Substitutions in a minibinder against Cas2

The target was the CRISPR-associated endoribonuclease Cas2 from Thermoprotei.

Target sequence: MVRVVVVYDIHDDEKRLRLAAKLKSIGLSRIQRSAFTGKLDSQRLKDLYRICEYFASDDRDIIHVFTLCGYDWSRRRAFGTYREVEQNVVIF

Starting binder sequence: SREERRARMLARILVAFVTVMVEDGKPEKVSALKKILSFLKQAKKEATDKDFKAELSDNIKIMKDVIKAVKAAQ

All structures and binding effects here were computed, and would need experiments to confirm them.

1. For binding to the target, lysine in place of the binder's Met9 was predicted to be highly detrimental. In the starting design, this helix 1 methionine lay against the target's Val7, Tyr8 and Asp9, whereas the mutant could not be placed with confidence. Burying a charge where a nonpolar chain had fitted was probably costly.

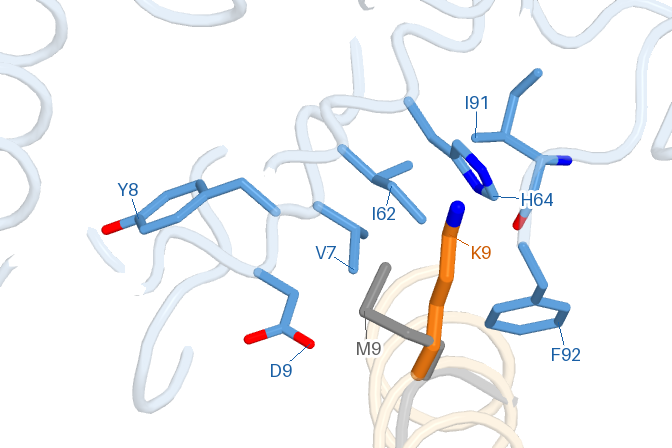
Lysine (orange) in place of Met9 (gray), overlaid on the earlier pose, with target residues including Val7, Tyr8 and Asp9 (blue). Here and below, any dashes link polar atoms that lie close in one sampled model; the discussion ignores those that don't recur across predictions.

2. Asparagine in place of Asp58, in helix 3, yielded a binder predicted to be about equivalent to the starting design, which was retained. The salt bridge to the target's Arg33 disappeared, the binder shifted, and its Glu55 also left that arginine. This charge pair apparently contributed little.

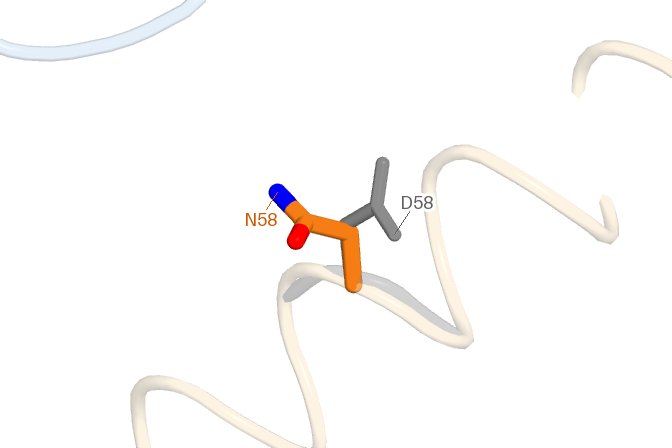
Asparagine in place of Asp58, with the old binder overlaid on the new pose and no target residue near enough to draw.

3. With glutamate in place of Arg12, glutamine in place of Val15, phenylalanine in place of Ala16 and leucine in place of Asn59, predicted binding weakened sharply. Arg12, in helix 1, had rested on the target's Val7 and Ser34 and hydrogen-bonded to its Tyr8 backbone, and all four residues had met the target's Gln32. No reliable complex emerged. Charge reversal or crowding was plausible, but no single substitution could be blamed.

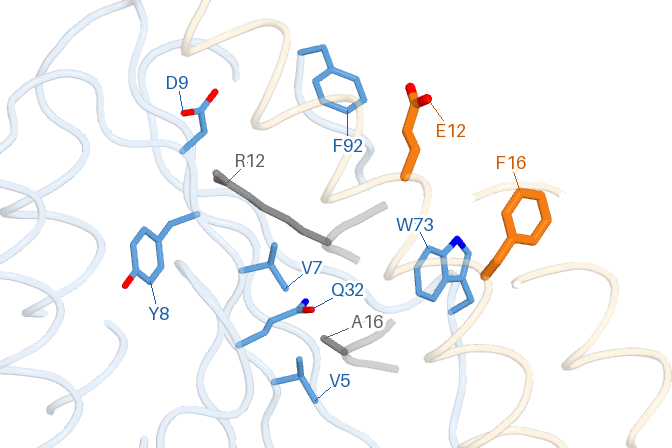
Glutamate in place of Arg12 and phenylalanine in place of Ala16, overlaid near the target's Val5, Val7, Asp9 and Gln32.

4. The mutant with threonine in place of Asp24 was modelled as about as good a binder as the best design so far, and was not kept. At this helix 1 position, a salt bridge to the target's Arg3 became simple packing, while the binder shifted and its Val20 lost touch with Arg3. The charge therefore seemed dispensable.

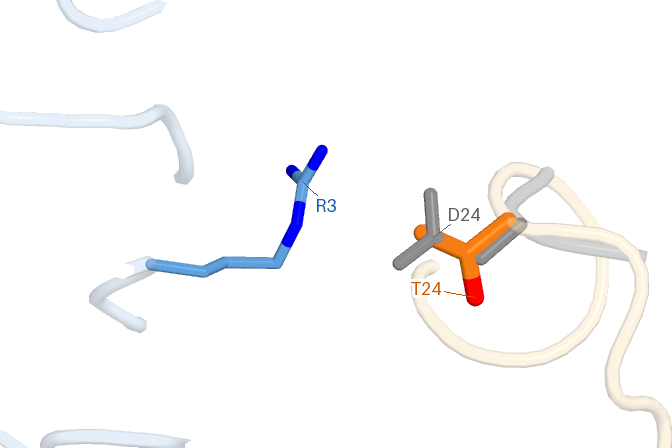
Threonine in place of Asp24 beside the target's Arg3, with the old binder overlaid on the new pose.

5. Together, methionine in place of Arg12, leucine in place of Ile13, arginine in place of Leu14 and asparagine in place of Asp58 were a large predicted loss for binding. The mutant found no dependable position. Methionine lacked arginine's hydrogen-bonding group, and leucine reshaped a side chain that had fitted against the target's Val7 and Phe66. The Asp58 substitution had been neutral alone, which cast suspicion on the other three.

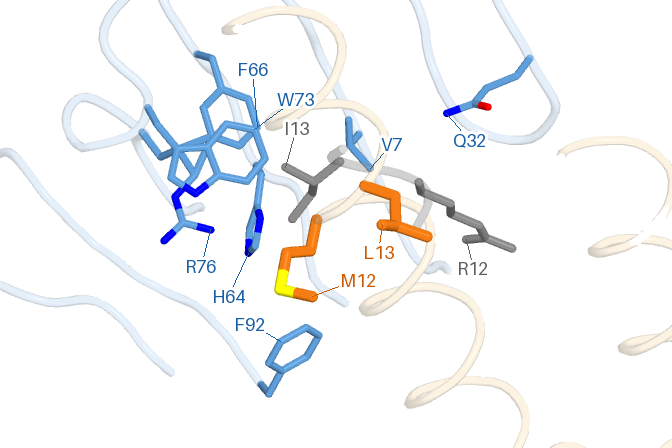
Methionine in place of Arg12 and leucine in place of Ile13, overlaid near the target's Val7, Gln32 and Phe66.

6. Introduced alone into the best design so far, histidine in place of Arg12 greatly loosened predicted binding. The arrangement of the complex became uncertain. Histidine, shorter and mostly uncharged, probably could not both cover the target's Val7 and Ser34 and reach its Tyr8 backbone as arginine had.

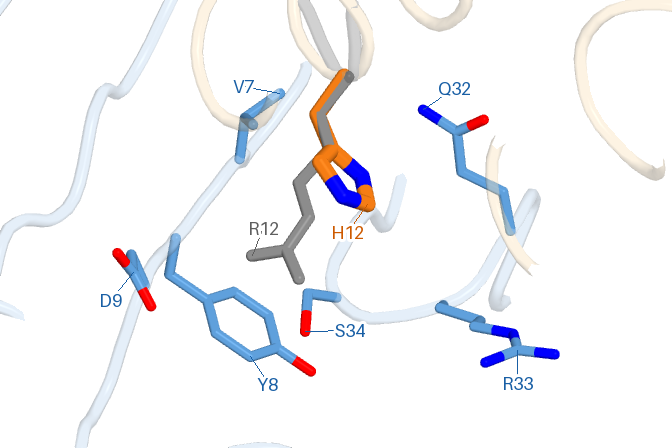
Histidine in place of Arg12, overlaid near the target's Val7, Tyr8, Asp9 and Ser34.

7. Arginine in place of the binder's Leu14 was computed to be severely detrimental to binding. The leucine had made no lasting contact with the target and the mutant could not be reliably positioned, so contacts did not explain the result. Perhaps the new charge disturbed packing among the binder's own helices.

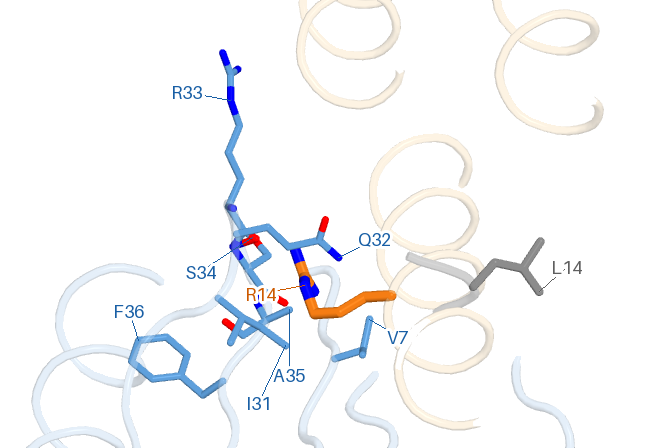
Arginine in place of Leu14, overlaid on the earlier pose, with the target's Val7 and Ile31 through Phe36.

8. Tyrosine in place of Arg12 yielded a binder predicted to be looser, although the drop was smaller than with histidine. Again no trustworthy complex formed. A rigid, neutral ring presumably made a poor replacement for the flexible, charged chain that had reached the target's Tyr8 backbone.

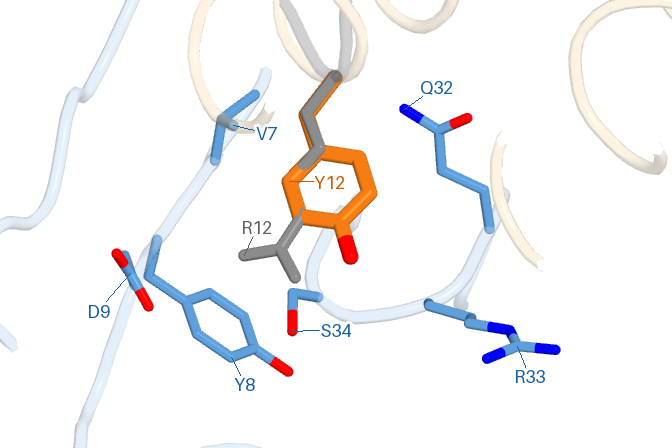
Tyrosine in place of Arg12, overlaid near the target's Val7, Tyr8, Asp9 and Ser34.

9. With methionine in place of Leu10, in helix 1, predicted binding improved. Leucine had had no stable partner on the target, whereas methionine settled against the target's Tyr82, although the binder's Val20 lost contact with the target's Arg3. The longer, unbranched chain probably reached the aromatic ring more easily. This mutant became the best design so far.

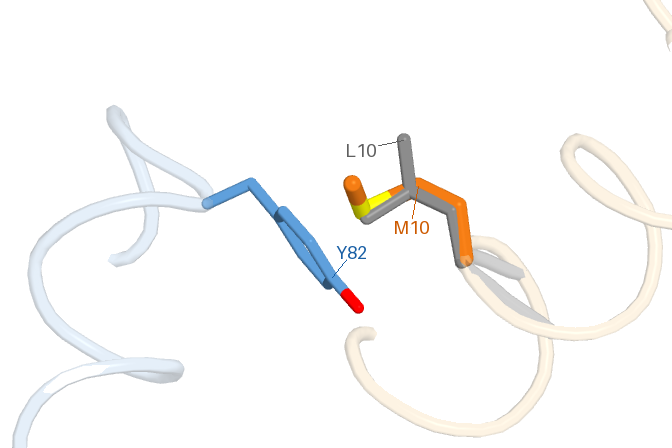
Methionine in place of Leu10 beside the target's Tyr82, with the old binder overlaid on the new pose.

10. The mutant with threonine in place of Ile13 was a better predicted binder than the best design so far, and was carried forward. In the Met10 design, isoleucine had touched the target's Val7, His64, Phe66 and Tyr82, and threonine kept only the last two. However, the binder's Leu14 and Val20 gained contacts with the target's Tyr82 and Arg3, respectively, suggesting that a smaller side chain let the helix seat better.

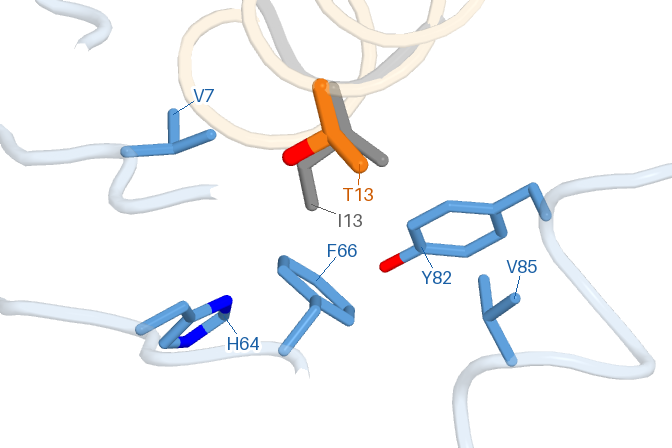
Threonine in place of Ile13, among the target's Val7, His64, Phe66 and Tyr82.

11. Phenylalanine in place of Arg12, methionine in place of Phe17, glutamate in place of Asp24 and alanine in place of Lys26 amounted to a heavy loss for computed binding. By then Arg12 had also formed a salt bridge with the target's Asp9, Phe17 lay in a hydrophobic patch, and the loop residue Lys26 leaned on the target's Arg77. The mutant had no clear placement. Losing Arg12 might have sufficed, but the effects were not separated.

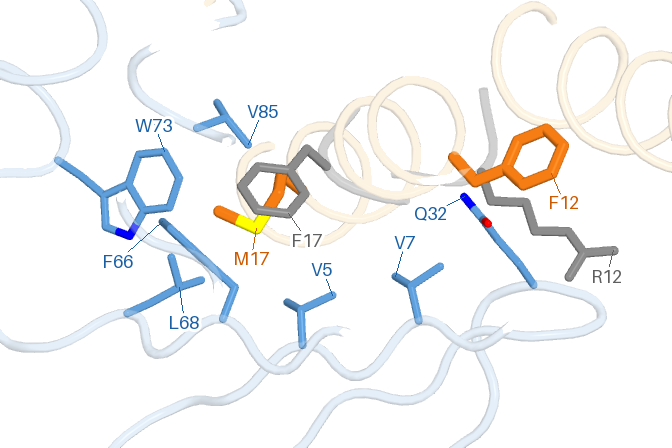
Methionine in place of Phe17 and phenylalanine in place of Arg12, with the target's Val5, Val7, Phe66 and Leu68.

12. Built into the best design so far, valine in place of Thr13, phenylalanine in place of Leu14, glycine in place of Thr19 and glutamate in place of Pro27 loosened modelled binding drastically. Thr13 and Leu14 had shared the target's Tyr82, and the Pro27 backbone had hydrogen-bonded to the target's Arg77. No convincing complex remained. Glycine might have destabilized helix 1, or losing proline might have relaxed the loop, but neither was tested alone.

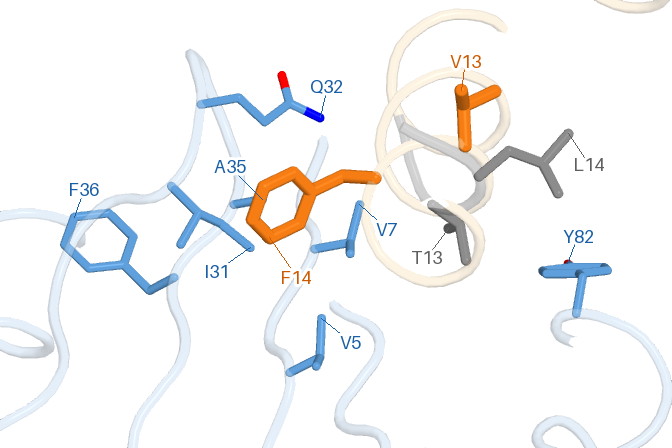
Phenylalanine in place of Leu14 and valine in place of Thr13, overlaid with the target's Val7, Ile31, Gln32 and Tyr82.

13. For predicted binding, histidine in place of Phe17 was strongly detrimental. The phenyl ring had nestled among the target's Val5, Phe66, Leu68 and Val85, whereas histidine only grazed Leu68. The binder shifted and its Thr13 met the target's Trp73, but Arg12 lost its salt bridge, and Thr13 and Leu14 left the target's Tyr82. A polar ring seemed ill suited to this greasy patch.

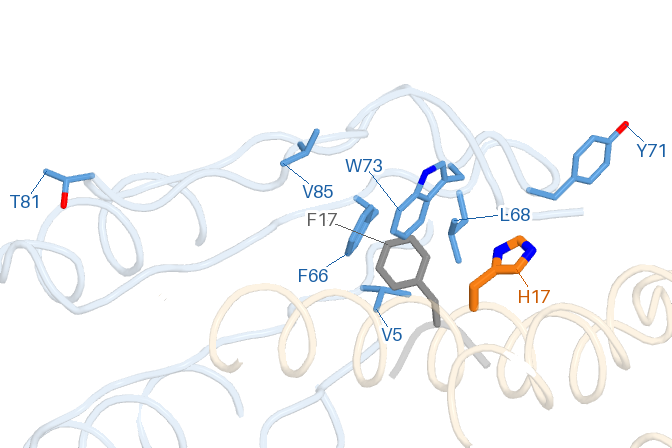
Histidine in place of Phe17, with the target's Val5, Phe66, Leu68 and Val85.

14. Serine in place of Phe17 yielded a far looser binder in the prediction. Serine touched the target's Trp73 but gave up the hydrophobic patch, probably being too small and polar to fill it. The binder's Arg5 gained a hydrogen bond to the target's Asp59 backbone, but Thr13 and Leu14 again left the target's Tyr82, and the binder's Asp58 lost its salt bridge.

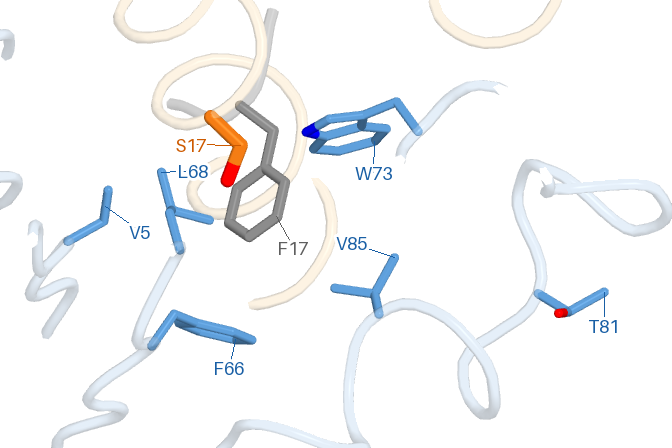
Serine in place of Phe17, with the target's Val5, Phe66, Leu68 and Trp73.

15. With lysine in place of Thr13, expected binding weakened greatly. Threonine had sat against the target's Phe66 and Tyr82, and the mutant lacked a well-defined binding position. A site that accepted isoleucine and preferred threonine probably had no room for a long, charged chain.

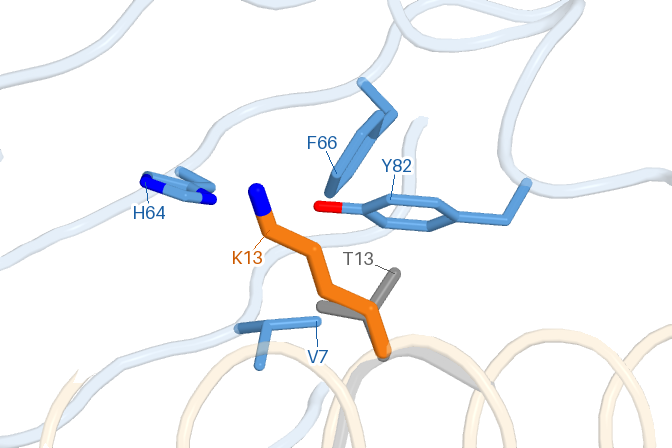
Lysine in place of Thr13, overlaid near the target's Val7, His64, Phe66 and Tyr82.

16. The mutant with methionine in place of Glu23 was computed to bind better than the best design so far, and replaced it. Glutamate, paired with the target's Arg3 at the start, by now only brushed the target's Ile31. Methionine packed against Ile31, as did the binder's Thr19, while its Leu14 left the target's Tyr82. A nonpolar chain probably suited the isoleucine better than a carboxylate had.

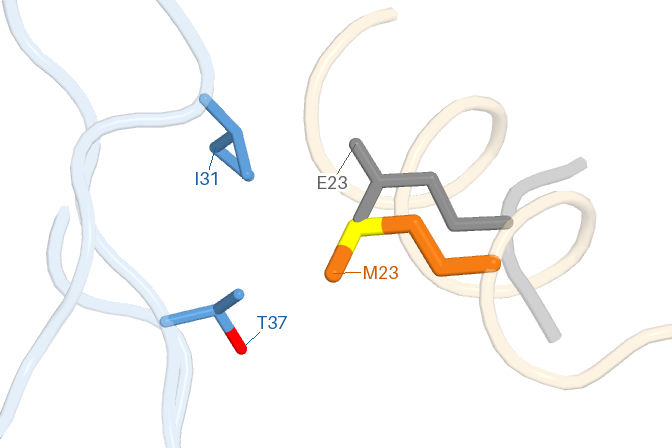
Methionine in place of Glu23, with the target's Ile31 and Thr37.

17. Tyrosine in place of the binder's Val20 was a major loss for predicted binding. Valine had rested on Thr37 in a target strand, and the mutant could not be confidently seated. The much larger ring probably did not fit between helix 1 and the sheet.

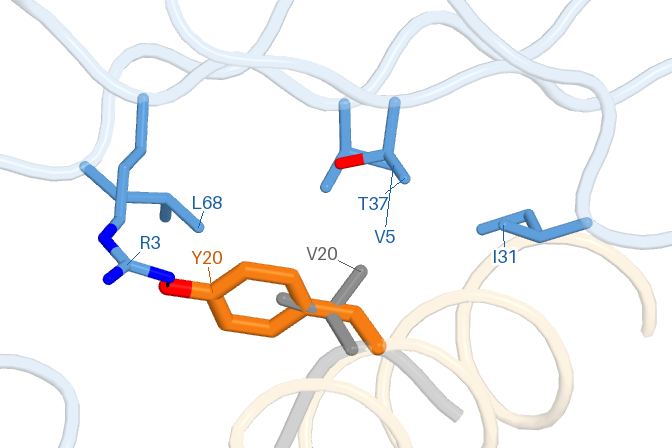
Tyrosine in place of Val20, with the target's Arg3, Val5, Ile31 and Thr37.

18. Added to the best design so far, glutamate in place of Lys26, leucine in place of Glu28, proline in place of Ala32 and tyrosine in place of Ile62 tightened predicted binding, and all were kept. The new loop residues, Glu26 and Leu28, and Pro32 in helix 2 made no persistent target contact. Tyr62, in helix 3, lightly touched the target's Gln32, which gained a hydrogen bond from the binder's Thr19. That bond might have helped, but no single substitution could be credited.

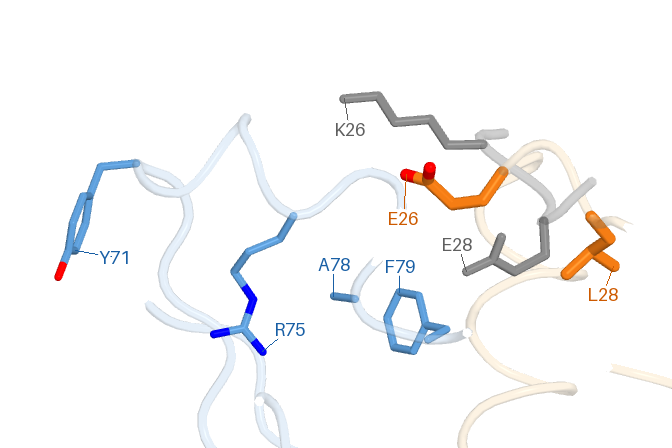
Leucine in place of Glu28 and glutamate in place of Lys26, with the target's Tyr71, Arg75, Ala78 and Phe79.

19. For binding to the target, leucine in place of Ala16 was predicted to be very detrimental. Alanine's methyl group had just reached the target's Val5, Val7, Ile31, Gln32 and Ala35, and with leucine no reliable complex was found. Although largely hydrophobic, the space was probably too shallow for a bigger side chain.

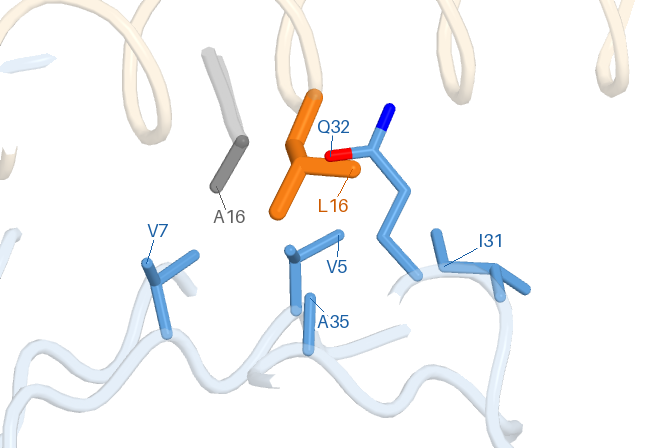
Leucine in place of Ala16, among the target's Val5, Val7, Ile31, Gln32 and Ala35.

The best design overall was mutant 18, predicted to bind far better than the start. It carried Met10, Thr13, Met23, Glu26, Leu28, Pro32 and Tyr62, and its interface was modelled with confidence.

Final sequence: SREERRARMMARTLVAFVTVMVMDGEPLKVSPLKKILSFLKQAKKEATDKDFKAELSDNIKYMKDVIKAVKAAQ

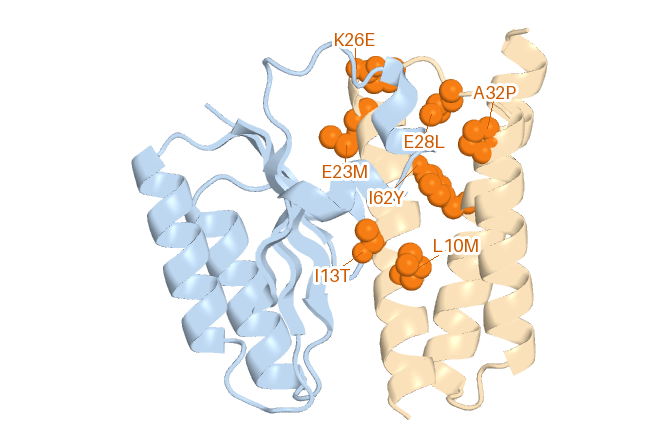
The final complex, with the target pale blue, the binder pale orange and side chains that differ from the start as orange spheres.

The predictions favored a binder whose first helix lay across the target's strands, anchored by Met9, Arg12 and Phe17. Position 9 suited a flexible nonpolar chain against the target's Val7, Ile62 and His64. Position 12 called for arginine, which bonded to the target's Tyr8 backbone, Asp9 and Ser34. Position 17 suited a large hydrophobic ring among the target's Val5, Phe66, Leu68, Phe79 and Val85.

Around these anchors, the predictions favored methionines at binder positions 10 and 23, reaching the target's Tyr82 and Ile31, and compact residues at Thr13, Ala16 and Val20. The salt bridges from the binder's Asp24 and Asp58 each appeared expendable. The changes to avoid were lysine at 9 or 13, replacement of Arg12, polar residues at 17, extra bulk at 16 or 20, and arginine at 14, even though the leucine there touched the target in only some designs.